# Designing a minibinder against a Nif11-like leader peptide

The target is a Nif11-like leader peptide family natural product from Polyangium, possibly a single domain of the full protein. Its binding site is a mostly helical surface of hydrophobic side chains mixed with charged ones.

Target sequence: MSKKSVEELIGRALTDVEFRKKLLAAPEATLTAEGYEAGPEVIEAIKSANPDEVNAMAQGLESQMAQRKAAS

Starting binder, 90 residues: SRILEEAIPRVAKVVEENLGPEAGGVLYPKFSFAASLSNGDFEKADKLIIIILKLYIRGHFDVPEELIEKIEKASKKIMKEAIEENKAAN

The predicted pose of the binder on its target:
């Protein structure tokens, strides 16, 4: 099966700014174009999300993860 | 929001206790990101967390379904308590 999972989708949306922007702007088109399989609960959440809050969280988490890698 | 933010580490701790600290560390930021997608809707956050948790475990571990169900049940208990705490605060 060549379809990518929601878990992989979330991981990529966390770290890939351009993918995250496309995903938030056009969720279904992005999921189809990139080969992700996501159910209606996930798609609805992405559609209804506040892009500014999602981007801020992702930036904070990415910075936190980079600091942890540097420390270990 | 603080109630949900405090629940996320507890769910990640359940994963750590059952599958090790690497799994807990991988899932913690994904759970936090899923919470940001939920826009303050605790039930939506719970659903997203369960989806991520099950897919990660099935994709990276060869464990019996009973263990996955145990982790799911513990996660749902934590999130149910968070939902009830949020209702009491509002």
């Amino acid at each position: 099966m060549s379809k990518k999972s929601v878990e992989e989708l979330i991981g990529r949306a966390l770290t890939d700014v351009e993918f995250r922007k496309k995903l938030l702007a056009a969720p279904e088109a992005t999921l189809t174009a990139e080969g992700y399989e996501a159910g209606p609960e996930v798609i609805e959440a992405i559609k209804s999300a506040n892009p500014d809050e999602v981007n801020a969280m992702a930036q904070g988490l990415e910075s936190q993860m980079a600091q942890r890698k540097a420390a270990s | 929001s603080r109630i949900l933010e405090e629940a996320i580490p507890r769910v990640a701790k359940v994963v750590e206790e059952n599958l090790g600290p690497e799994a807990g560390g991988v899932l913690y930021p994904k759970f936090s990101f899923a919470a940001s997608l939920s826009n303050g809707d605790f039930e939506k956050a719970d659903k997203l967390i369960i989806i991520i948790l099950k897919l990660y475990i099935r994709g990276h571990f060869d464990v019996p379904e009973e263990l996955i169900e145990k982790i799911e049940k513990a996660s749902k208990k934590i999130m149910k308590e968070a939902i009830e705490e949020n209702k009491a605060a509002n």

The binder meets the site with its second and third helices. From helix 2, Phe33 lies against target Ile10, Ala13, Leu14, Arg20, Val54 and Ala58, while Lys30 forms a salt bridge with target Glu7. From helix 3, Leu48, Ile51, Ile52 and Leu55 together cover target Val6, Ile10, Val42 and Ala45.

Each step mutates the parent, meaning the best design so far. All structures and binding effects here are computed estimates that await experimental confirmation.

Step 1. Carrying Gly59Glu, the binder is predicted to bind better than the parent. Gly59, on helix 3, has no lasting contact, and the new glutamate sits near target Glu8, a like charge that does not explain the gain. Binder Lys30 does pick up target Gly11, and replacing a flexible glycine may steady the helix. The mutation is kept.

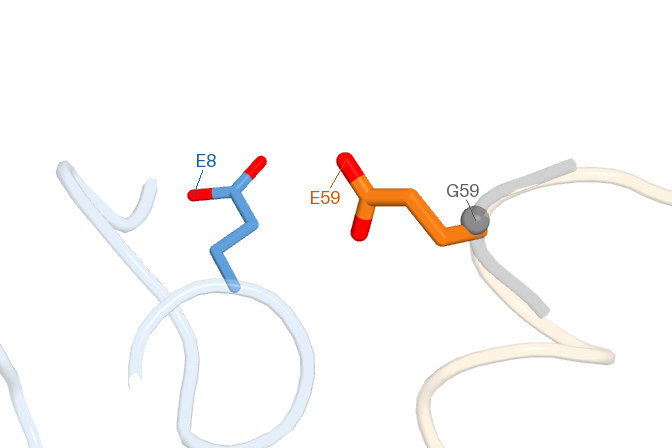
Gly59Glu beside target Glu8, with the old residue in gray, the new one in orange and the target in blue. Each close-up shows one of several predicted models, with close polar atoms joined by dashes; the text goes by what most predictions agree on, which may be fewer bonds.

Step 2. The binder bearing Lys30Asp/Leu48Ser/Ile51Val/Leu55Lys is expected to engage the target far less tightly than the parent does. No reliable bound arrangement emerges. Aspartate would face target Glu7 where lysine made a salt bridge, and the other changes shrink or charge the side chains covering target Val6, Val42 and Ala45. Any of these could contribute, and the parent stays.

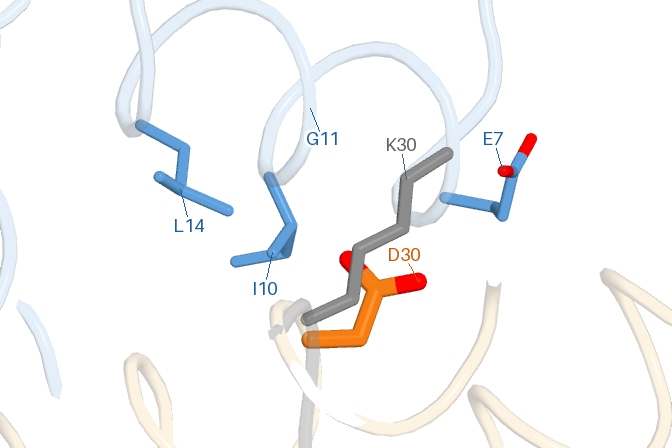
Lys30Asp laid onto the parent's pose, with target Glu7, Ile10, Gly11 and Leu14.

Step 3. Scoring of Leu55Glu against the target places it above the parent in predicted binding. The glutamate still rests on target Val6, as leucine did, and adds hydrogen bonds to the backbone of Val6 and Glu7. These residues begin a target helix, where free backbone NH groups can welcome a carboxylate, which probably accounts for the gain. Glu55 is carried forward.

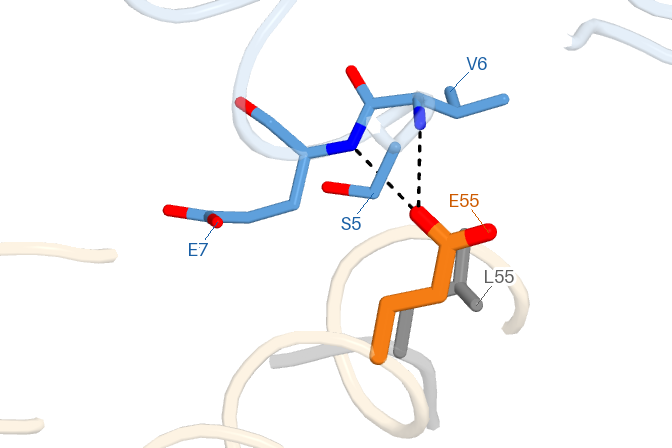
Leu55Glu with target Ser5, Val6 and Glu7.

Step 4. The combination under evaluation is Pro9Glu/Pro29Ala/Ser38Val/Asp46Glu, and the result is modelled as a tighter binder than the parent. Pro29 lay against target Leu61 and Met65, whereas Ala29 only grazes Leu14 and Leu61. Val38 brushes target Ala45, binder positions 9 and 46 stay off the interface, and binder Lys44 loses target Ala45 and Ser48. The contacts offer no clear explanation, although removing prolines may stabilize helices 1 and 2. All four mutations are kept.

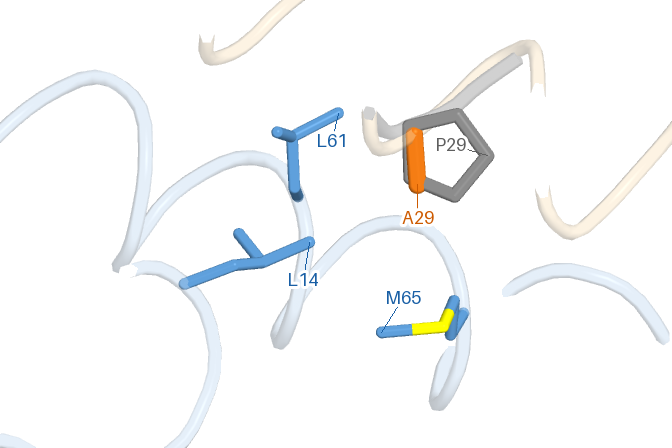
Pro29Ala with target Leu14, Leu61 and Met65.

Step 5. Leu48Trp: a far worse binder, by prediction. The parent's leucine touches target Val42, while tryptophan also reaches Ile10 and Ala45, and binder Lys47 gains a salt bridge to target Glu41. Added contact therefore need not mean a better fit, and the indole may be too bulky to settle here without strain. Leu48 stays.

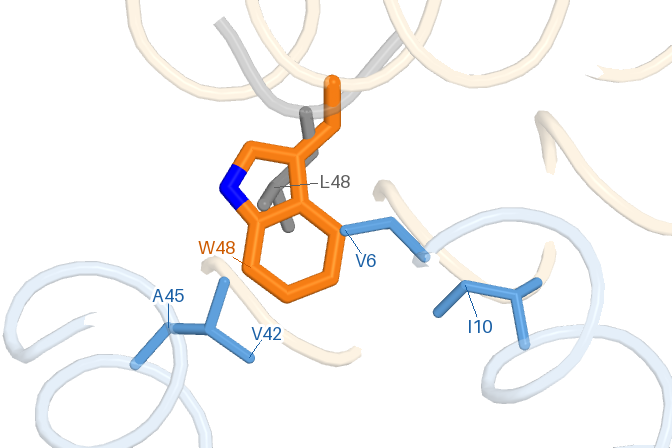
Leu48Trp with target Val6, Ile10, Val42 and Ala45.

Step 6. In silico, Glu69Lys should leave affinity about where it is. Neither side chain at this helix 4 position holds a contact with the target, so the charge reversal presumably goes unfelt. It is not adopted.

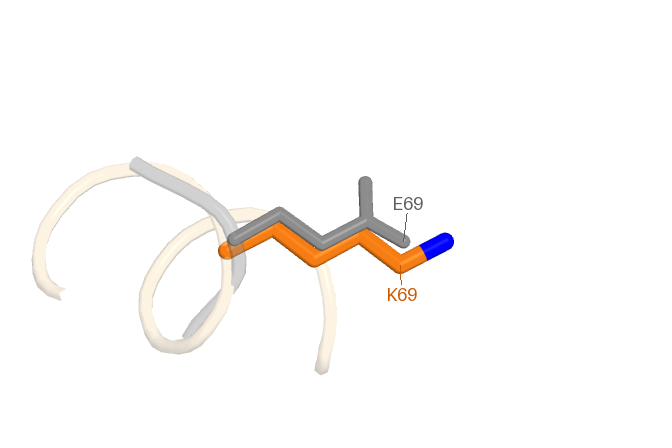
Glu69Lys, with no target residue near enough to draw.

Step 7. Carrying Lys73Glu, the binder is predicted to bind much like the parent. This opposite charge reversal also lies on helix 4, clear of the target before and after. The parent is unchanged.

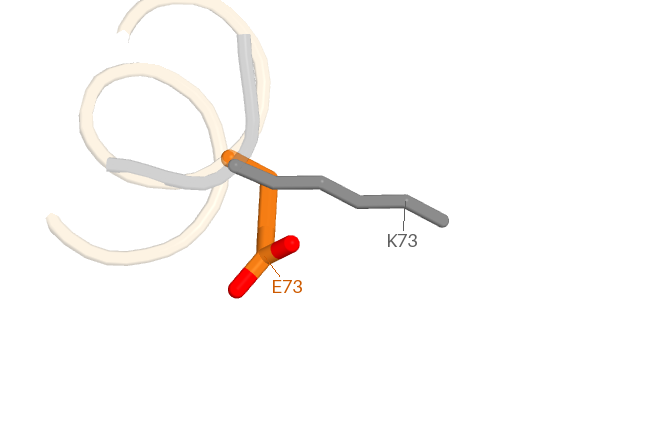
Lys73Glu, with no target residue within drawing range.

Step 8. The binder bearing Ser32Asp/Phe33Met/Leu37Tyr is computed to engage the target far less tightly than the parent does, and it cannot be placed with confidence. In the parent, Ser32 meets target Leu61, Phe33 fills the patch around target Ile10 and Leu14, and Leu37 meets target Val54. Adding a charge, removing the Phe33 ring and enlarging a neighbor could each disturb this largely nonpolar fit. The set is discarded.

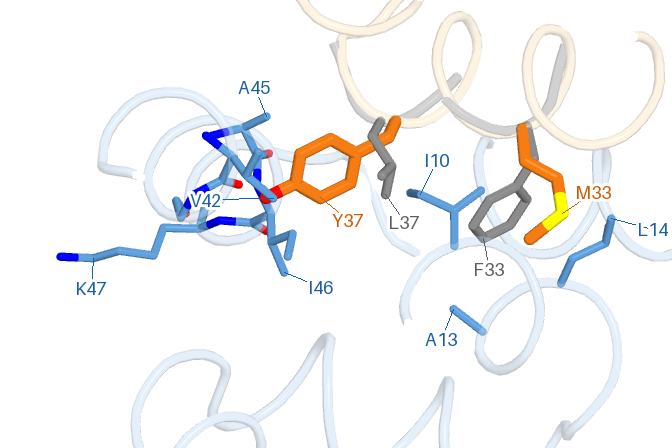
Phe33Met/Leu37Tyr laid onto the parent's pose, with target residues including Ile10, Leu14, Val42 and Ile46.

Step 9. Scoring of Asn39Gly puts its predicted binding roughly level with the parent's. This loop asparagine skims target Ser48, Ala49 and Asn50, and glycine skims Glu53 instead. Such glancing contacts seem to matter little, and the parent stands.

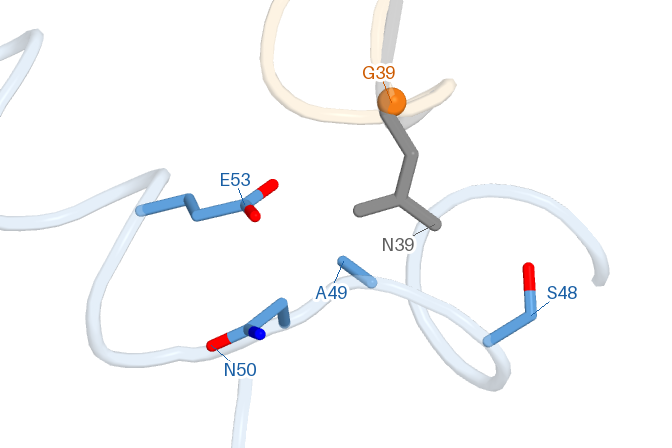
Asn39Gly with target Ser48, Ala49, Asn50 and Glu53.

Step 10. Next under evaluation is Ala29Glu/Asn39Gly/Phe42Leu, which yields a tighter predicted binder than the parent. Where alanine made only faint contact, Glu29 lies along target Met65 and forms a salt bridge with target Arg68. Binder Lys47 also pairs with target Glu41. Since Asn39Gly alone changed little and binder position 42 stays off the target, Glu29 is a plausible contributor, but this step does not isolate it. All three are carried forward.

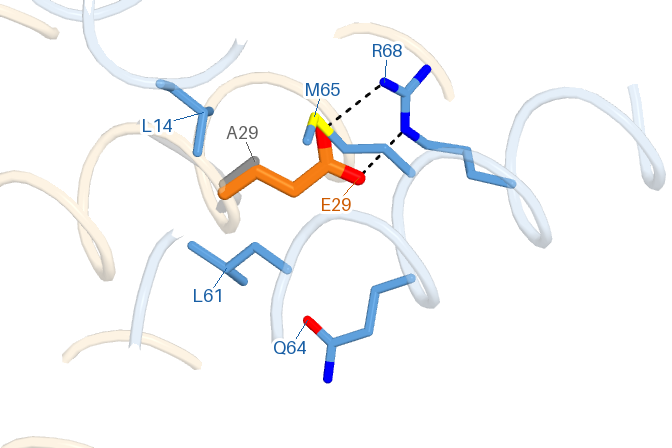
Ala29Glu with target Leu14, Leu61, Gln64, Met65 and Arg68.

Step 11. Lys30Pro/Phe33His/Ile52Val: a much worse binder in the model. Pro30 cannot keep the salt bridge to target Glu7, His33 retains only target Leu14, and all three positions lose target Ile10. The binder shifts on the site, breaking the bridge from its Glu29 to target Arg68. A proline within helix 2 and a more polar ring are both likely liabilities, though their effects cannot be separated. The parent stays.

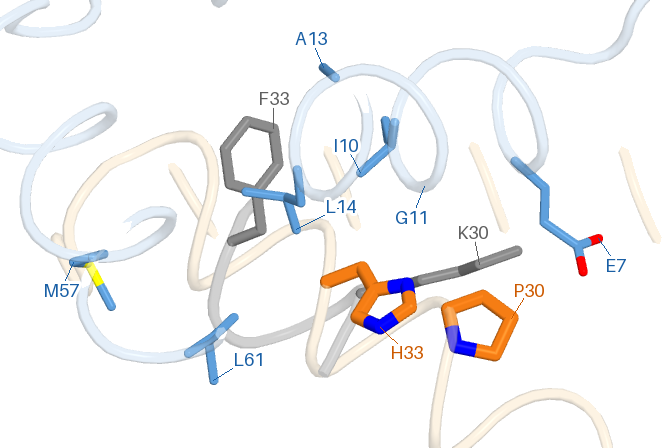
Lys30Pro/Phe33His with target residues including Glu7, Ile10, Leu14 and Leu61.

Step 12. In silico, Tyr28Glu should lower affinity for the target. Tyrosine lightly touches target Leu61 and Gln64, and glutamate keeps no lasting contact. The ring may give useful cover at the edge of the site, though such faint contacts are only a partial explanation. Tyr28 is retained.

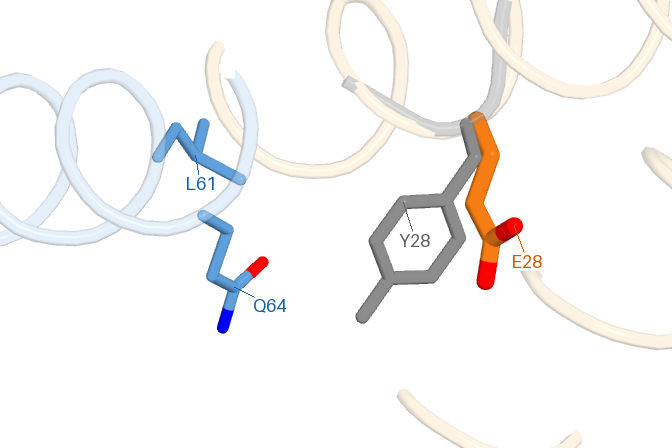
Tyr28Glu with target Leu61 and Gln64.

Step 13. Carrying Tyr28Met/Lys30Val/Glu59Ala, the binder is expected to bind far worse than the parent. Met28 loses the tyrosine's light contacts, and Val30 keeps target Ile10 but gives up the Glu7 salt bridge. Ala59 lacks the hydrogen bond that Glu59 by now makes to target Ser5. Binder His60 gains a hydrogen bond to target Glu7, while binder Lys47 loses target Glu41. The losses probably add up, and none of these mutations is kept.

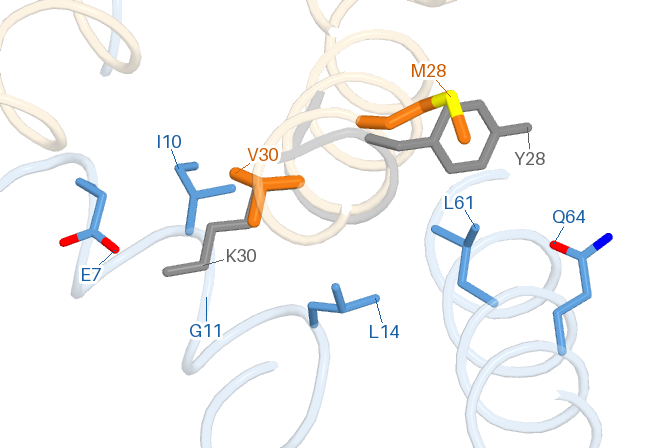
Tyr28Met/Lys30Val with target residues including Glu7, Ile10, Leu61 and Gln64.

Step 14. The binder bearing Phe33Val is predicted to engage the target far less tightly than the parent does. Valine still touches target Ile10 and Leu14 but no longer reaches Ala13, Arg20, Val54 or Ala58, and new contacts from binder Glu29, Lys30 and Ser32 do not compensate. This single mutation suggests that hydrophobicity alone is insufficient: the position seems to need the ring's size and shape to span the patch. Phe33 stays.

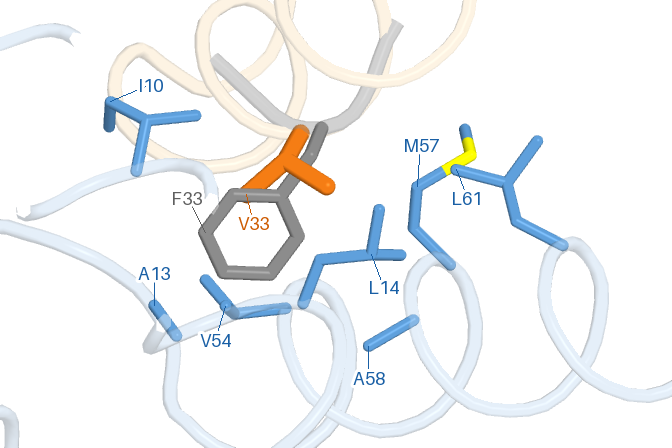
Phe33Val with target residues including Ile10, Ala13, Leu14, Val54 and Ala58.

Step 15. Scoring of Lys47Asn places it about level with the parent in predicted affinity. The salt bridge to target Glu41 disappears with nothing in its place, so it apparently adds little, as is common for ion pairs that compete with water. The parent is retained.

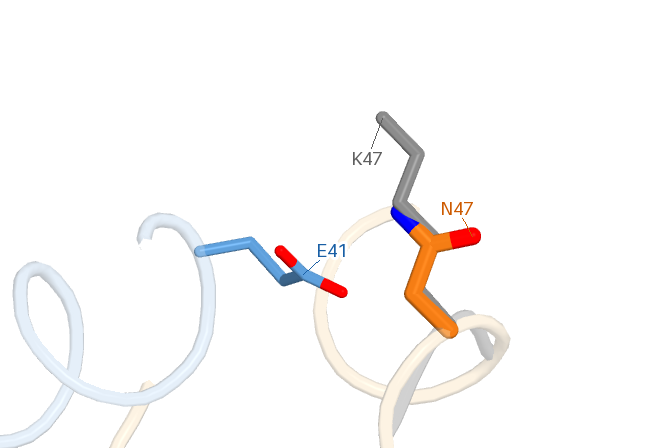
Lys47Asn with target Glu41.

Step 16. The set being evaluated is Phe33Glu/Leu37Thr/Leu48Tyr, and the result is modelled as a far looser binder, with no dependable placement on the target. Glutamate would put a charge in the nonpolar patch that held Phe33, threonine offers target Val54 less surface than leucine, and tyrosine may crowd target Val42. Their individual shares are unknown, and all are dropped.

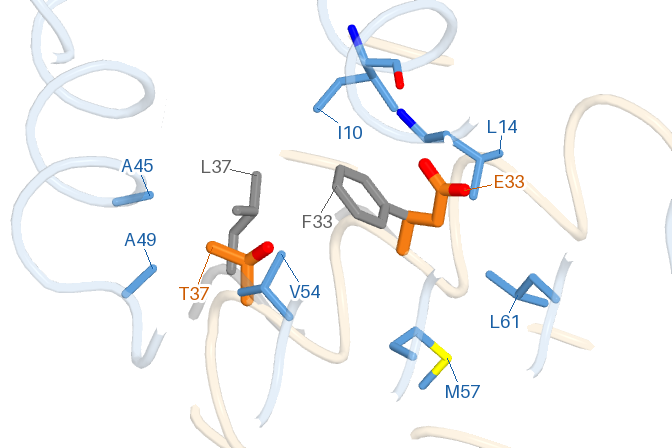
Phe33Glu/Leu37Thr laid onto the parent's pose, with target residues including Ile10, Leu14, Val54 and Met57.

Step 17. Glu29Val: a worse binder, as computed. Valine keeps target Met65 and adds Leu14 and Leu61, but forfeits the salt bridge to target Arg68. That ion pair appears to be worth more than the added nonpolar contact, although valine's weaker helix preference may also count. Glu29 stays.

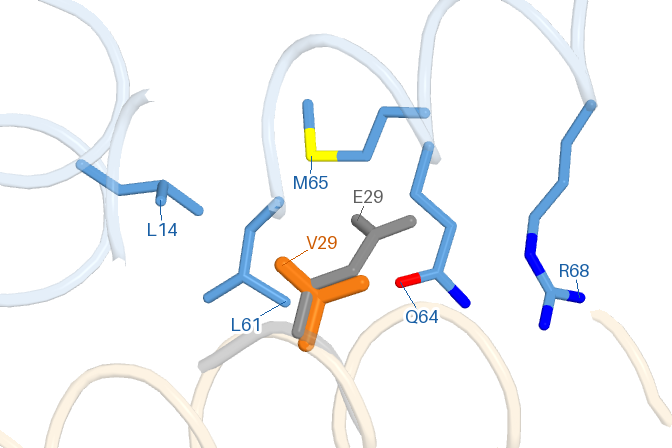
Glu29Val with target Leu14, Leu61, Gln64, Met65 and Arg68.

The best design is the one from step 10, with a confidently modelled interface and far better predicted binding than the start. It carries Pro9Glu/Pro29Glu/Ser38Val/Asn39Gly/Phe42Leu/Asp46Glu/Leu55Glu/Gly59Glu.

Final binder: SRILEEAIERVAKVVEENLGPEAGGVLYEKFSFAASLVGGDLEKAEKLIIIILKEYIREHFDVPEELIEKIEKASKKIMKEAIEENKAAN

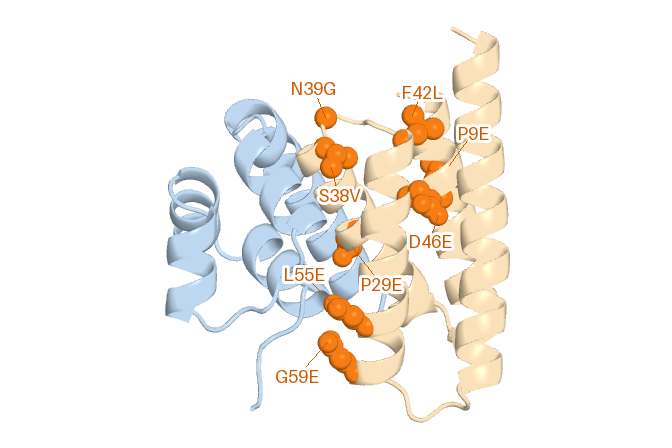
The final complex, with the target in pale blue, the binder in pale orange and side chains that differ from the start as orange spheres.

Against this target, the predictions favor a phenylalanine at binder position 33, spanning the patch from target Ile10 and Leu14 to Val54 and Ala58. Around it, aliphatic side chains at binder positions 37, 48, 51 and 52 cover target Val54, Val42, Val6 and Ile10. Of these, only position 48 is tested alone, and there leucine is much preferred to tryptophan.

At the rim, the predictions favor binder Glu55 against the backbone of target Val6 and Glu7, Glu29 facing target Arg68, glutamate over glycine at 59, and tyrosine over glutamate at 28. Binder Lys30, paired with target Glu7, also looks worth keeping, though it is only ever replaced alongside other residues. Binder positions 39, 47, 69 and 73 tolerate the substitutions tried. The changes to avoid, according to the predictions, are a smaller or more polar residue at 33, extra bulk at 48, and trading the charge at 29, and probably at 30, for nonpolar contact.